Editing a minibinder against a Sphingomonadales acyl-CoA thioesterase

The surface this binder covered was the exposed edge of a strand near the N-terminus of an acyl-CoA thioesterase from Sphingomonadales, together with nearby loops, part of another strand and a short stretch of helix. All structures and binding outcomes described here came from computational prediction, and none was measured.

Target sequence: MADSFRMALNPAPEDIDENGHVNNIVYVKWLQDVATSHWAAIAPAEAQARYLWVISRQEIDYRAPSFAGETLQAETWAENPKGARFDRYTRITGPDGSLRVQAKTTWVIMDRELKRPARLRPELIALFLKS

Starting binder, 77 residues: RTITFLVPPDESSREMVLDAVRELKRRGMDLDITIRSKEKGKIIRLRNPSPEKFAEKLEKMLEEGEVFVTIPIRPKR

A model of the two together, with the target as the first chain:
């Protein structure tokens, strides 16, 4: 079972579009923020210095609108490591627990020095799938 | 498994993690909670604290910036 990461998301006034809803592009930014924060929380400094992650595919479902003044909760986890790829799932829920956005993002781990994909070794996988 | 929260020193983030702790304790779970300073690396470990004890320690840690709070999820024995 995958370990998960959570953080609050608070829409700013500039995040609200002309329809009164959180702009869809804001969710793209939040998905990256949540993933980056999760890596920062679990990876030792050596791994953060050696590796970076790039997206190869992102699938986003916009299930319901979000509004100014709401505090949303993002929860994210990663599954299905294969070679250099890891699937990240994220759910963004409202204060009432309703699903607003869900996403699947396929990340590729890159070696910063060699400038090429690295292999997900067991110790890296364990940072996400420990239990 | 564990749940890790990013908790900046704002009211909504603090309340989110406090609500999670209260709910898990209402379900009868024993919580071993780790609070780690994001910037300074200081770590505090709490063995099954009351929500009030957790809140007190969380507030003190937040005085120096954002923290990560990690809560293992396991049923009460």

In the starting model, the binder's first strand ran alongside the target's, with backbone hydrogen bonds from binder T2, T4 and L6 to target S4 and R6. Target F5 was met by binder T4, L6 and F68, while the side chain of target R6 lay against binder I3 and F5. Both chains have a phenylalanine at position 5, so I specify which is meant. From the binder's first helix, S12 reached target N10 and T71, and M16 touched target M7, A8 and Q73. Binder R36 hydrogen-bonded to the backbone of target A41.

Each candidate carried one binder edit and was compared with the current lead, which at first was the starting design.

Candidate 1. In the computational screen, T4->Q, in the binder's first strand, was predicted to weaken binding greatly. Glutamine kept the backbone hydrogen bonds to target S4 and R6 but lost threonine's contact with target F5. Its flexible side chain ends in a polar amide, which was probably a poor substitute for threonine's methyl group beside that ring. Intact backbone pairing was not enough, and the edit was dropped.

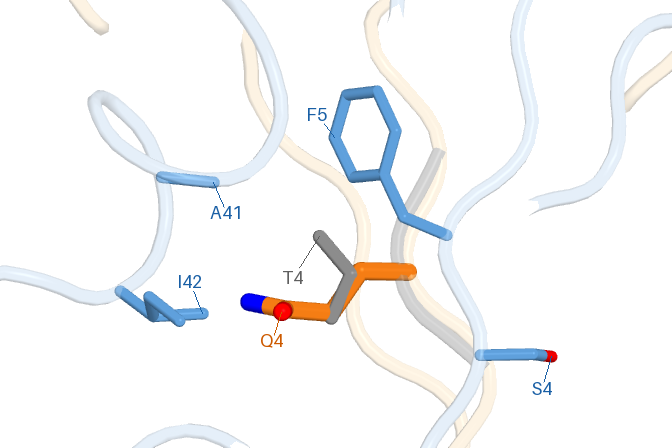
T4->Q near target S4, F5, A41 and I42, with the old side chain in gray, the new one in orange and target residues in blue. Only one of the repeated predictions is pictured each time, with dashes for its possible hydrogen bonds; the description keeps to bonds found in a majority of the models.

Candidate 2. The R1->E variant was predicted to leave the binder less able to bind the target. At the tip of the first strand, arginine had touched target M1 and A2 and hydrogen-bonded to target S4. Glutamate kept the M1 contact and a backbone hydrogen bond to target S131, but lost A2 and S4. The shorter, oppositely charged side chain apparently could not replace arginine's reach and hydrogen-bond donors. Binder T2 gained a hydrogen bond to target D3, which did not make up the difference.

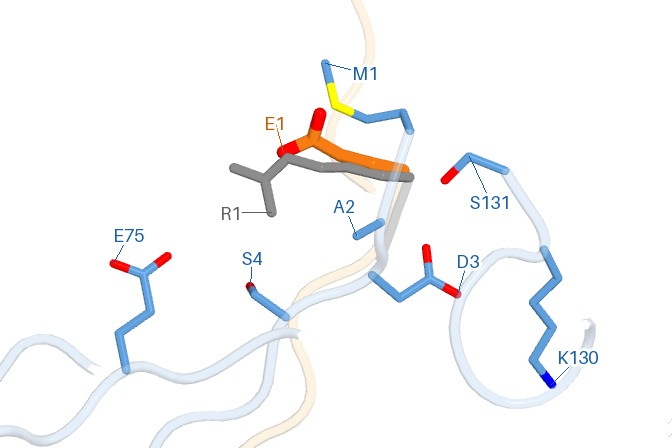
R1->E with target M1, A2, D3, S4 and S131.

Candidate 3. When F68->Y was modeled, the complex with the target was strongly destabilized. The phenylalanine, in the binder's fourth strand, had rested against target F5 and the helix residues A40 and A41. The variant could not be placed reliably on the target, so there were no new contacts to read. Tyrosine adds only a hydroxyl, and I would infer that this nonpolar patch had little room for it or no partner to offer it.

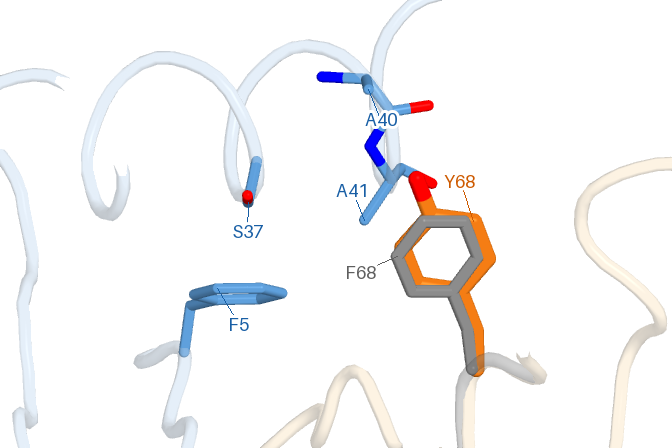
F68->Y laid onto the earlier design's pose, with target F5, S37, A40 and A41.

Candidate 4. With I3->L, the binder was predicted to fall far short of the current lead. Both side chains touched target R6 from the first strand, but the binder as a whole shifted position. The residue's own contacts did not explain the loss. One possibility is that isoleucine, being branched at the beta carbon, supported the strand geometry better than leucine did.

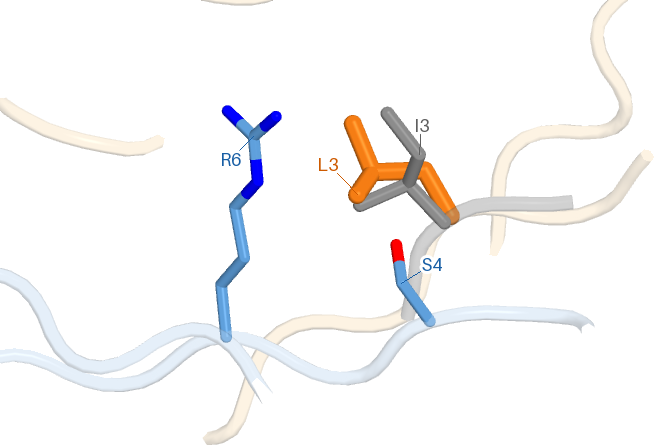
I3->L with target S4 and R6.

Candidate 5. The screen predicted that R1->Y would weaken binding sharply. The model no longer settled on a trustworthy arrangement of the two chains. A rigid ring may have been unable to follow arginine's path past target M1 and A2 to S4. Together with the glutamate result, this suggested that the starting design benefited from a long, flexible hydrogen-bond donor here.

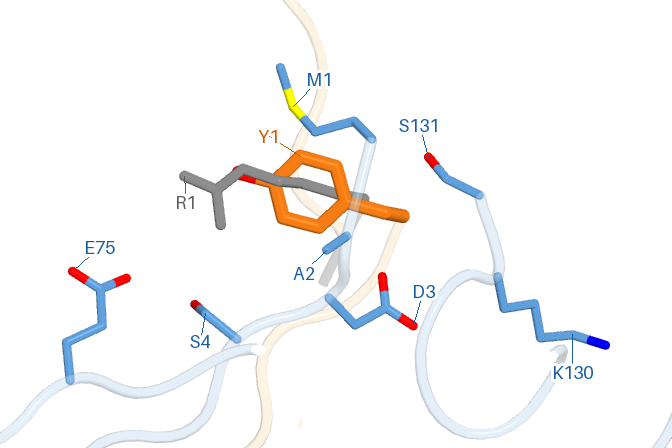
R1->Y laid onto the earlier design's pose, with target M1, A2, D3, S4 and S131.

Candidate 6. The L6->D variant was expected to be much less able to bind the target. Leucine had done two jobs in the first strand, pairing its backbone with target R6 and setting its side chain against target F5 and M7. With aspartate, the binder's placement became uncertain. Burying a carboxylate between an aromatic ring and a methionine costs it its water, and aspartate is also a poor strand former, so either effect could have contributed.

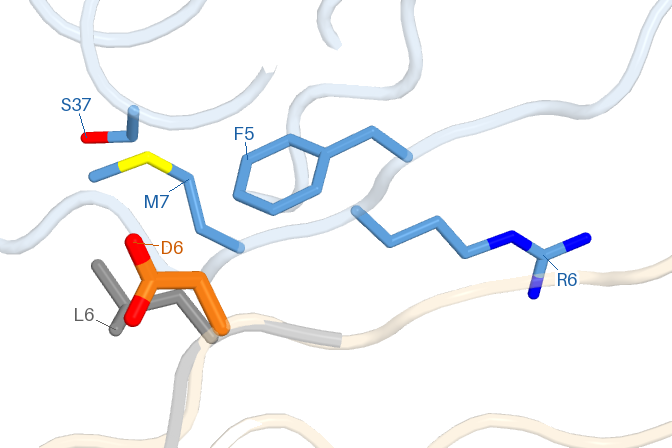
L6->D laid onto the earlier design's pose, with target F5, R6, M7 and S37.

Candidate 7. Modeling S12->T, in the binder's first helix, gave a much less stable complex. Threonine still touched target T71, but serine's hydrogen bond to target N10 was gone. Both residues carry a hydroxyl, so the extra methyl may have kept it from pointing the right way. The hydrogen bond between binder T2 and target D3 appeared again without rescuing the candidate.

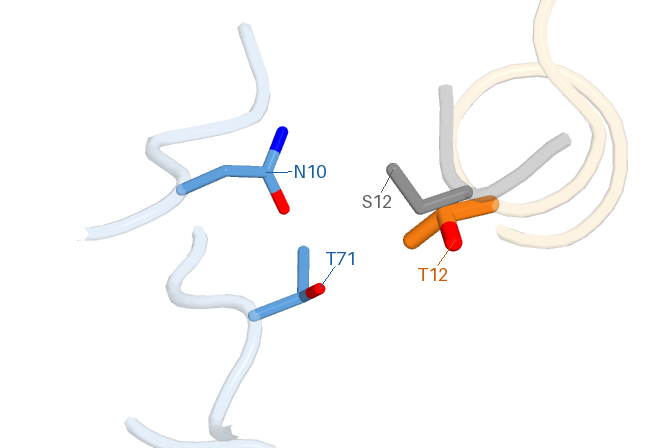
S12->T with target N10 and T71.

Candidate 8. Assessed computationally, F68->H underperformed the current lead by a wide margin. No dependable binding arrangement emerged. Histidine keeps a flat ring, but a smaller and more polar one, which presumably suited target F5, A40 and A41 less well than phenylalanine's purely hydrocarbon face.

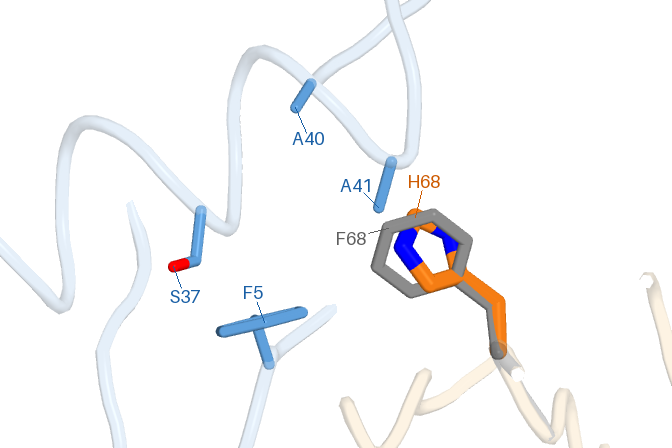
F68->H laid onto the earlier design's pose, with target F5, S37, A40 and A41.

Candidate 9. In the screen, F68->M was predicted to weaken binding severely. Again the model could not position the binder with confidence. Methionine is nonpolar, so polarity alone could not account for the results at this position. The patch around target F5 seemed to require the size and rigid shape of phenylalanine as well.

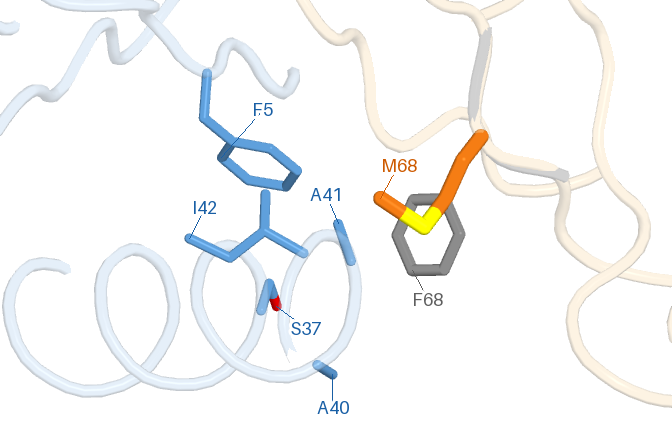
F68->M laid onto the earlier design's pose, with target F5, S37, A40, A41 and I42.

Candidate 10. The F68->D variant was predicted to leave the binder far less able to bind, and it too lacked a reliable placement. Aspartate removed the ring and put a charge where a phenylalanine and two alanines of the target would offer it little compensation. After aromatic, nonpolar and charged replacements, the current lead still had F68.

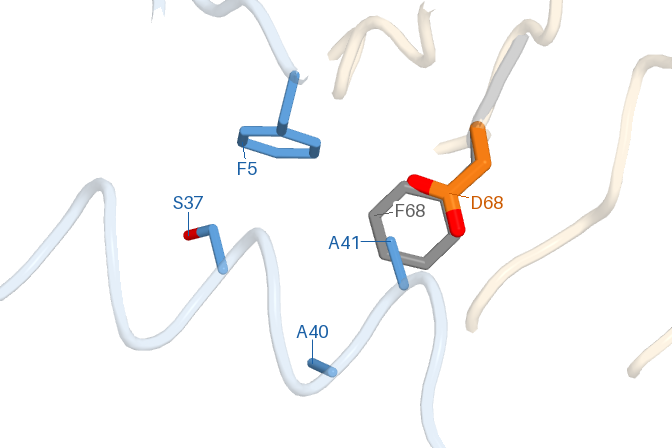
F68->D laid onto the earlier design's pose, with target F5, S37, A40 and A41.

Candidate 11. When the binder edit F5->D was modeled, the complex was heavily destabilized. The ring had lain against target R6 from the first strand. Aspartate stayed in contact with that arginine and even formed a salt bridge with it, while binder M16 lost its contact with target M7. A likely reading is that the ring both covered the arginine and helped hold nearby binder side chains in place, and a charge pair could not replace that.

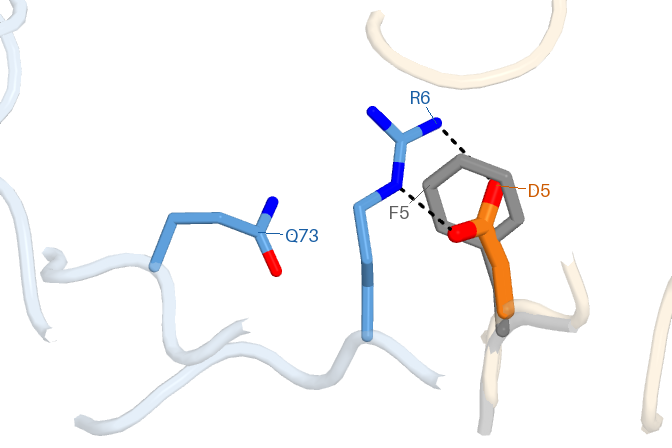
Binder F5->D with target R6 and Q73.

Candidate 12. With E23->K, in the first helix, the binder was predicted to outperform the current lead. Neither glutamate nor lysine made a persistent contact with the target. Binder T2 gained its hydrogen bond to target D3, but that had also appeared in candidates 2 and 7, so the contacts did not really explain the gain. The charge reversal may have acted at longer range or within the binder. This candidate became the current lead, and K23 was carried forward.

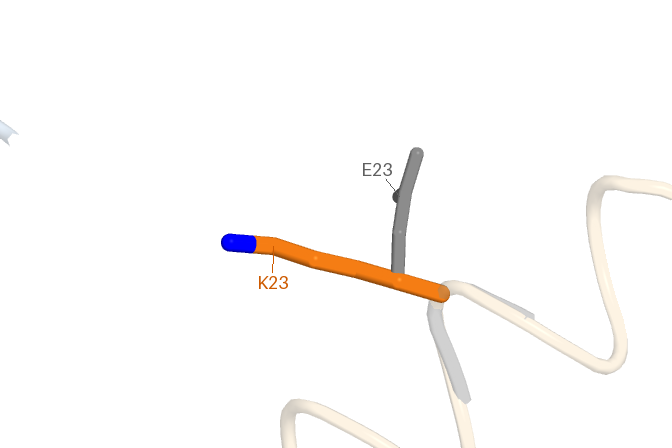
E23->K, with no target residue close enough to be drawn.

Candidate 13. The screen predicted that S12->K would weaken binding. Lysine kept the contact with target T71 and added a hydrogen bond to it, but gave up the one to target N10. Threonine had lost that same bond, which suggested that serine's value lay in placing a small hydroxyl at N10. The current lead kept S12.

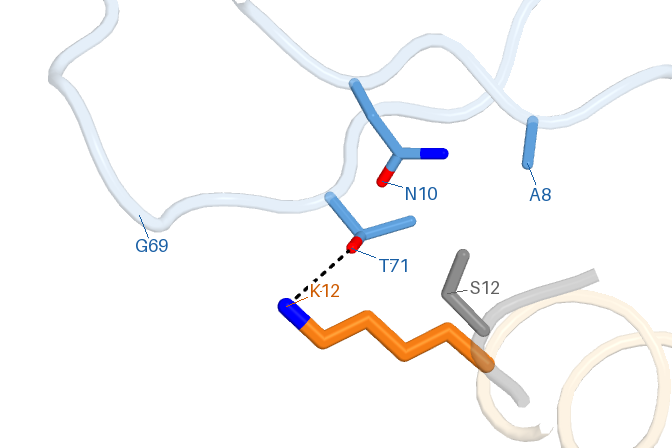
S12->K with target A8, N10, G69 and T71.

Candidate 14. The T4->M variant was expected to be about as able to bind the target as the current lead. Methionine preserved the backbone pairing and, unlike glutamine, the contact with target F5, and it also reached target I42. Elsewhere, binder T2 still touched target D3 but lost a hydrogen bond to it, and binder R1 came close to the like-charged target R6. These changes may have offset the added nonpolar contact. The edit was not carried forward.

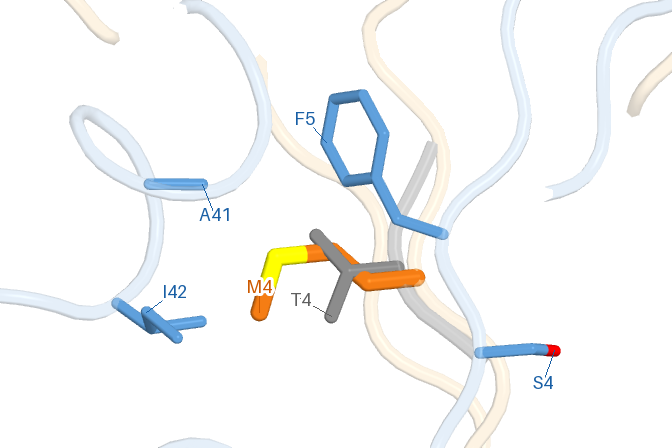
T4->M with target S4, F5, A41 and I42.

Candidate 15. Modeling the binder edit F5->K destabilized the complex greatly, leaving no credible placement on the target. Lysine removed the ring and would have brought a positive charge next to target R6. Repulsion may have played a part, but aspartate had also fared badly, so loss of the aromatic surface was the simpler shared explanation.

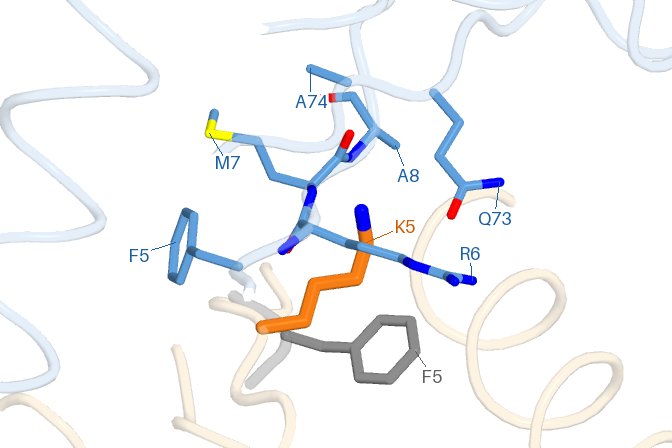
Binder F5->K laid onto the earlier design's pose, with target F5, R6, M7, A8 and Q73.

Candidate 16. Assessed in the model, A20->E outperformed the current lead. Alanine, in the first helix, had made no lasting contact with the target, whereas glutamate formed a salt bridge with target R6. Candidate 11 had paired a charge with the same arginine at the cost of a phenylalanine. Here the charge came from an unused position and binder I3 and F5 stayed against R6, which probably made the difference. This became the current lead, carrying E20 and K23.

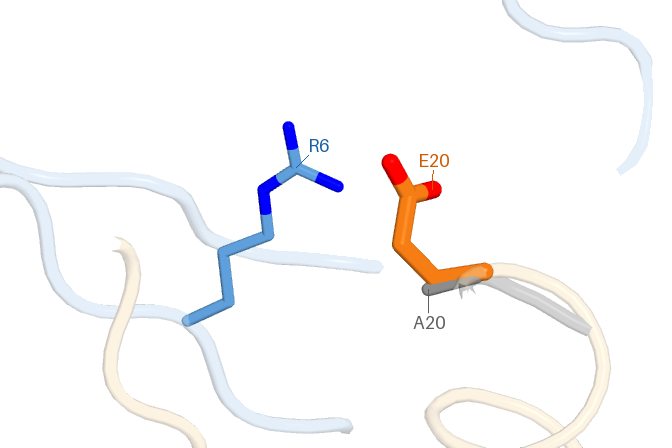
A20->E with target R6.

Candidate 17. In the screen, E52->R was predicted to leave binding essentially unchanged. This position, in the binder's second helix, had no regular contact with the target before or after. Unlike the charge reversal at position 23, this one brought no predicted benefit, so adding positive charge was not a general recipe. The edit was not kept.

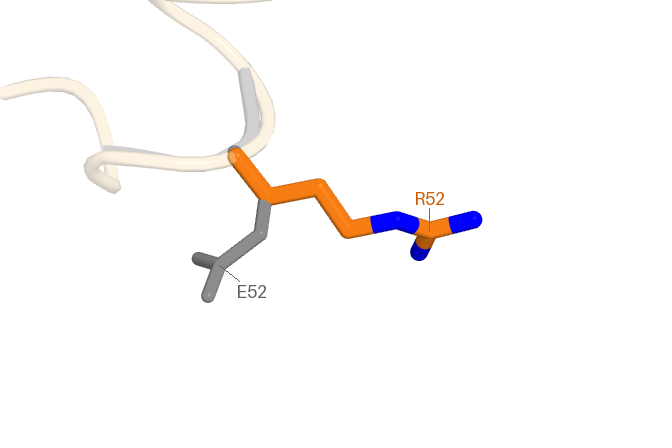
E52->R, with no target residue close enough to be drawn.

The best design overall was candidate 16, the starting binder with A20->E + E23->K. It was predicted to bind far better than the start, and its interface was modeled with confidence.

Final sequence: RTITFLVPPDESSREMVLDEVRKLKRRGMDLDITIRSKEKGKIIRLRNPSPEKFAEKLEKMLEEGEVFVTIPIRPKR

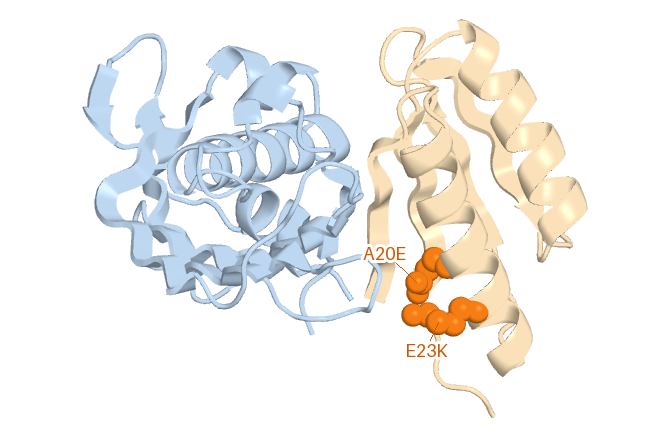
The whole final complex, with the target in pale blue, the binder in pale orange and the side chains that differ from the start as orange spheres.

For this target, the predictions favored a binder strand paired with target S4 and R6 through the backbones of positions 2, 4 and 6, with nonpolar cover for target F5. That meant phenylalanine specifically at binder position 68, leucine at 6, and threonine or methionine at 4. Target R6 was best served by isoleucine at 3 and phenylalanine at 5, plus a glutamate reaching in from 20. Serine was preferred at 12 for its hydrogen bond to target N10. Binder M16 and R36 kept their contacts but were never varied. Lysine at 23 helped for reasons the contacts left open, and arginine at 1 beat both replacements, although it was not among the final interface contacts.

The predictions argued against putting polar or charged side chains against target F5, and against trading the ring at binder position 5 for a charge of either sign. Even conservative swaps such as I3->L, S12->T and F68->Y carried large predicted costs. What they favored was keeping the existing close contacts and adding a complementary charge from a free position beside them.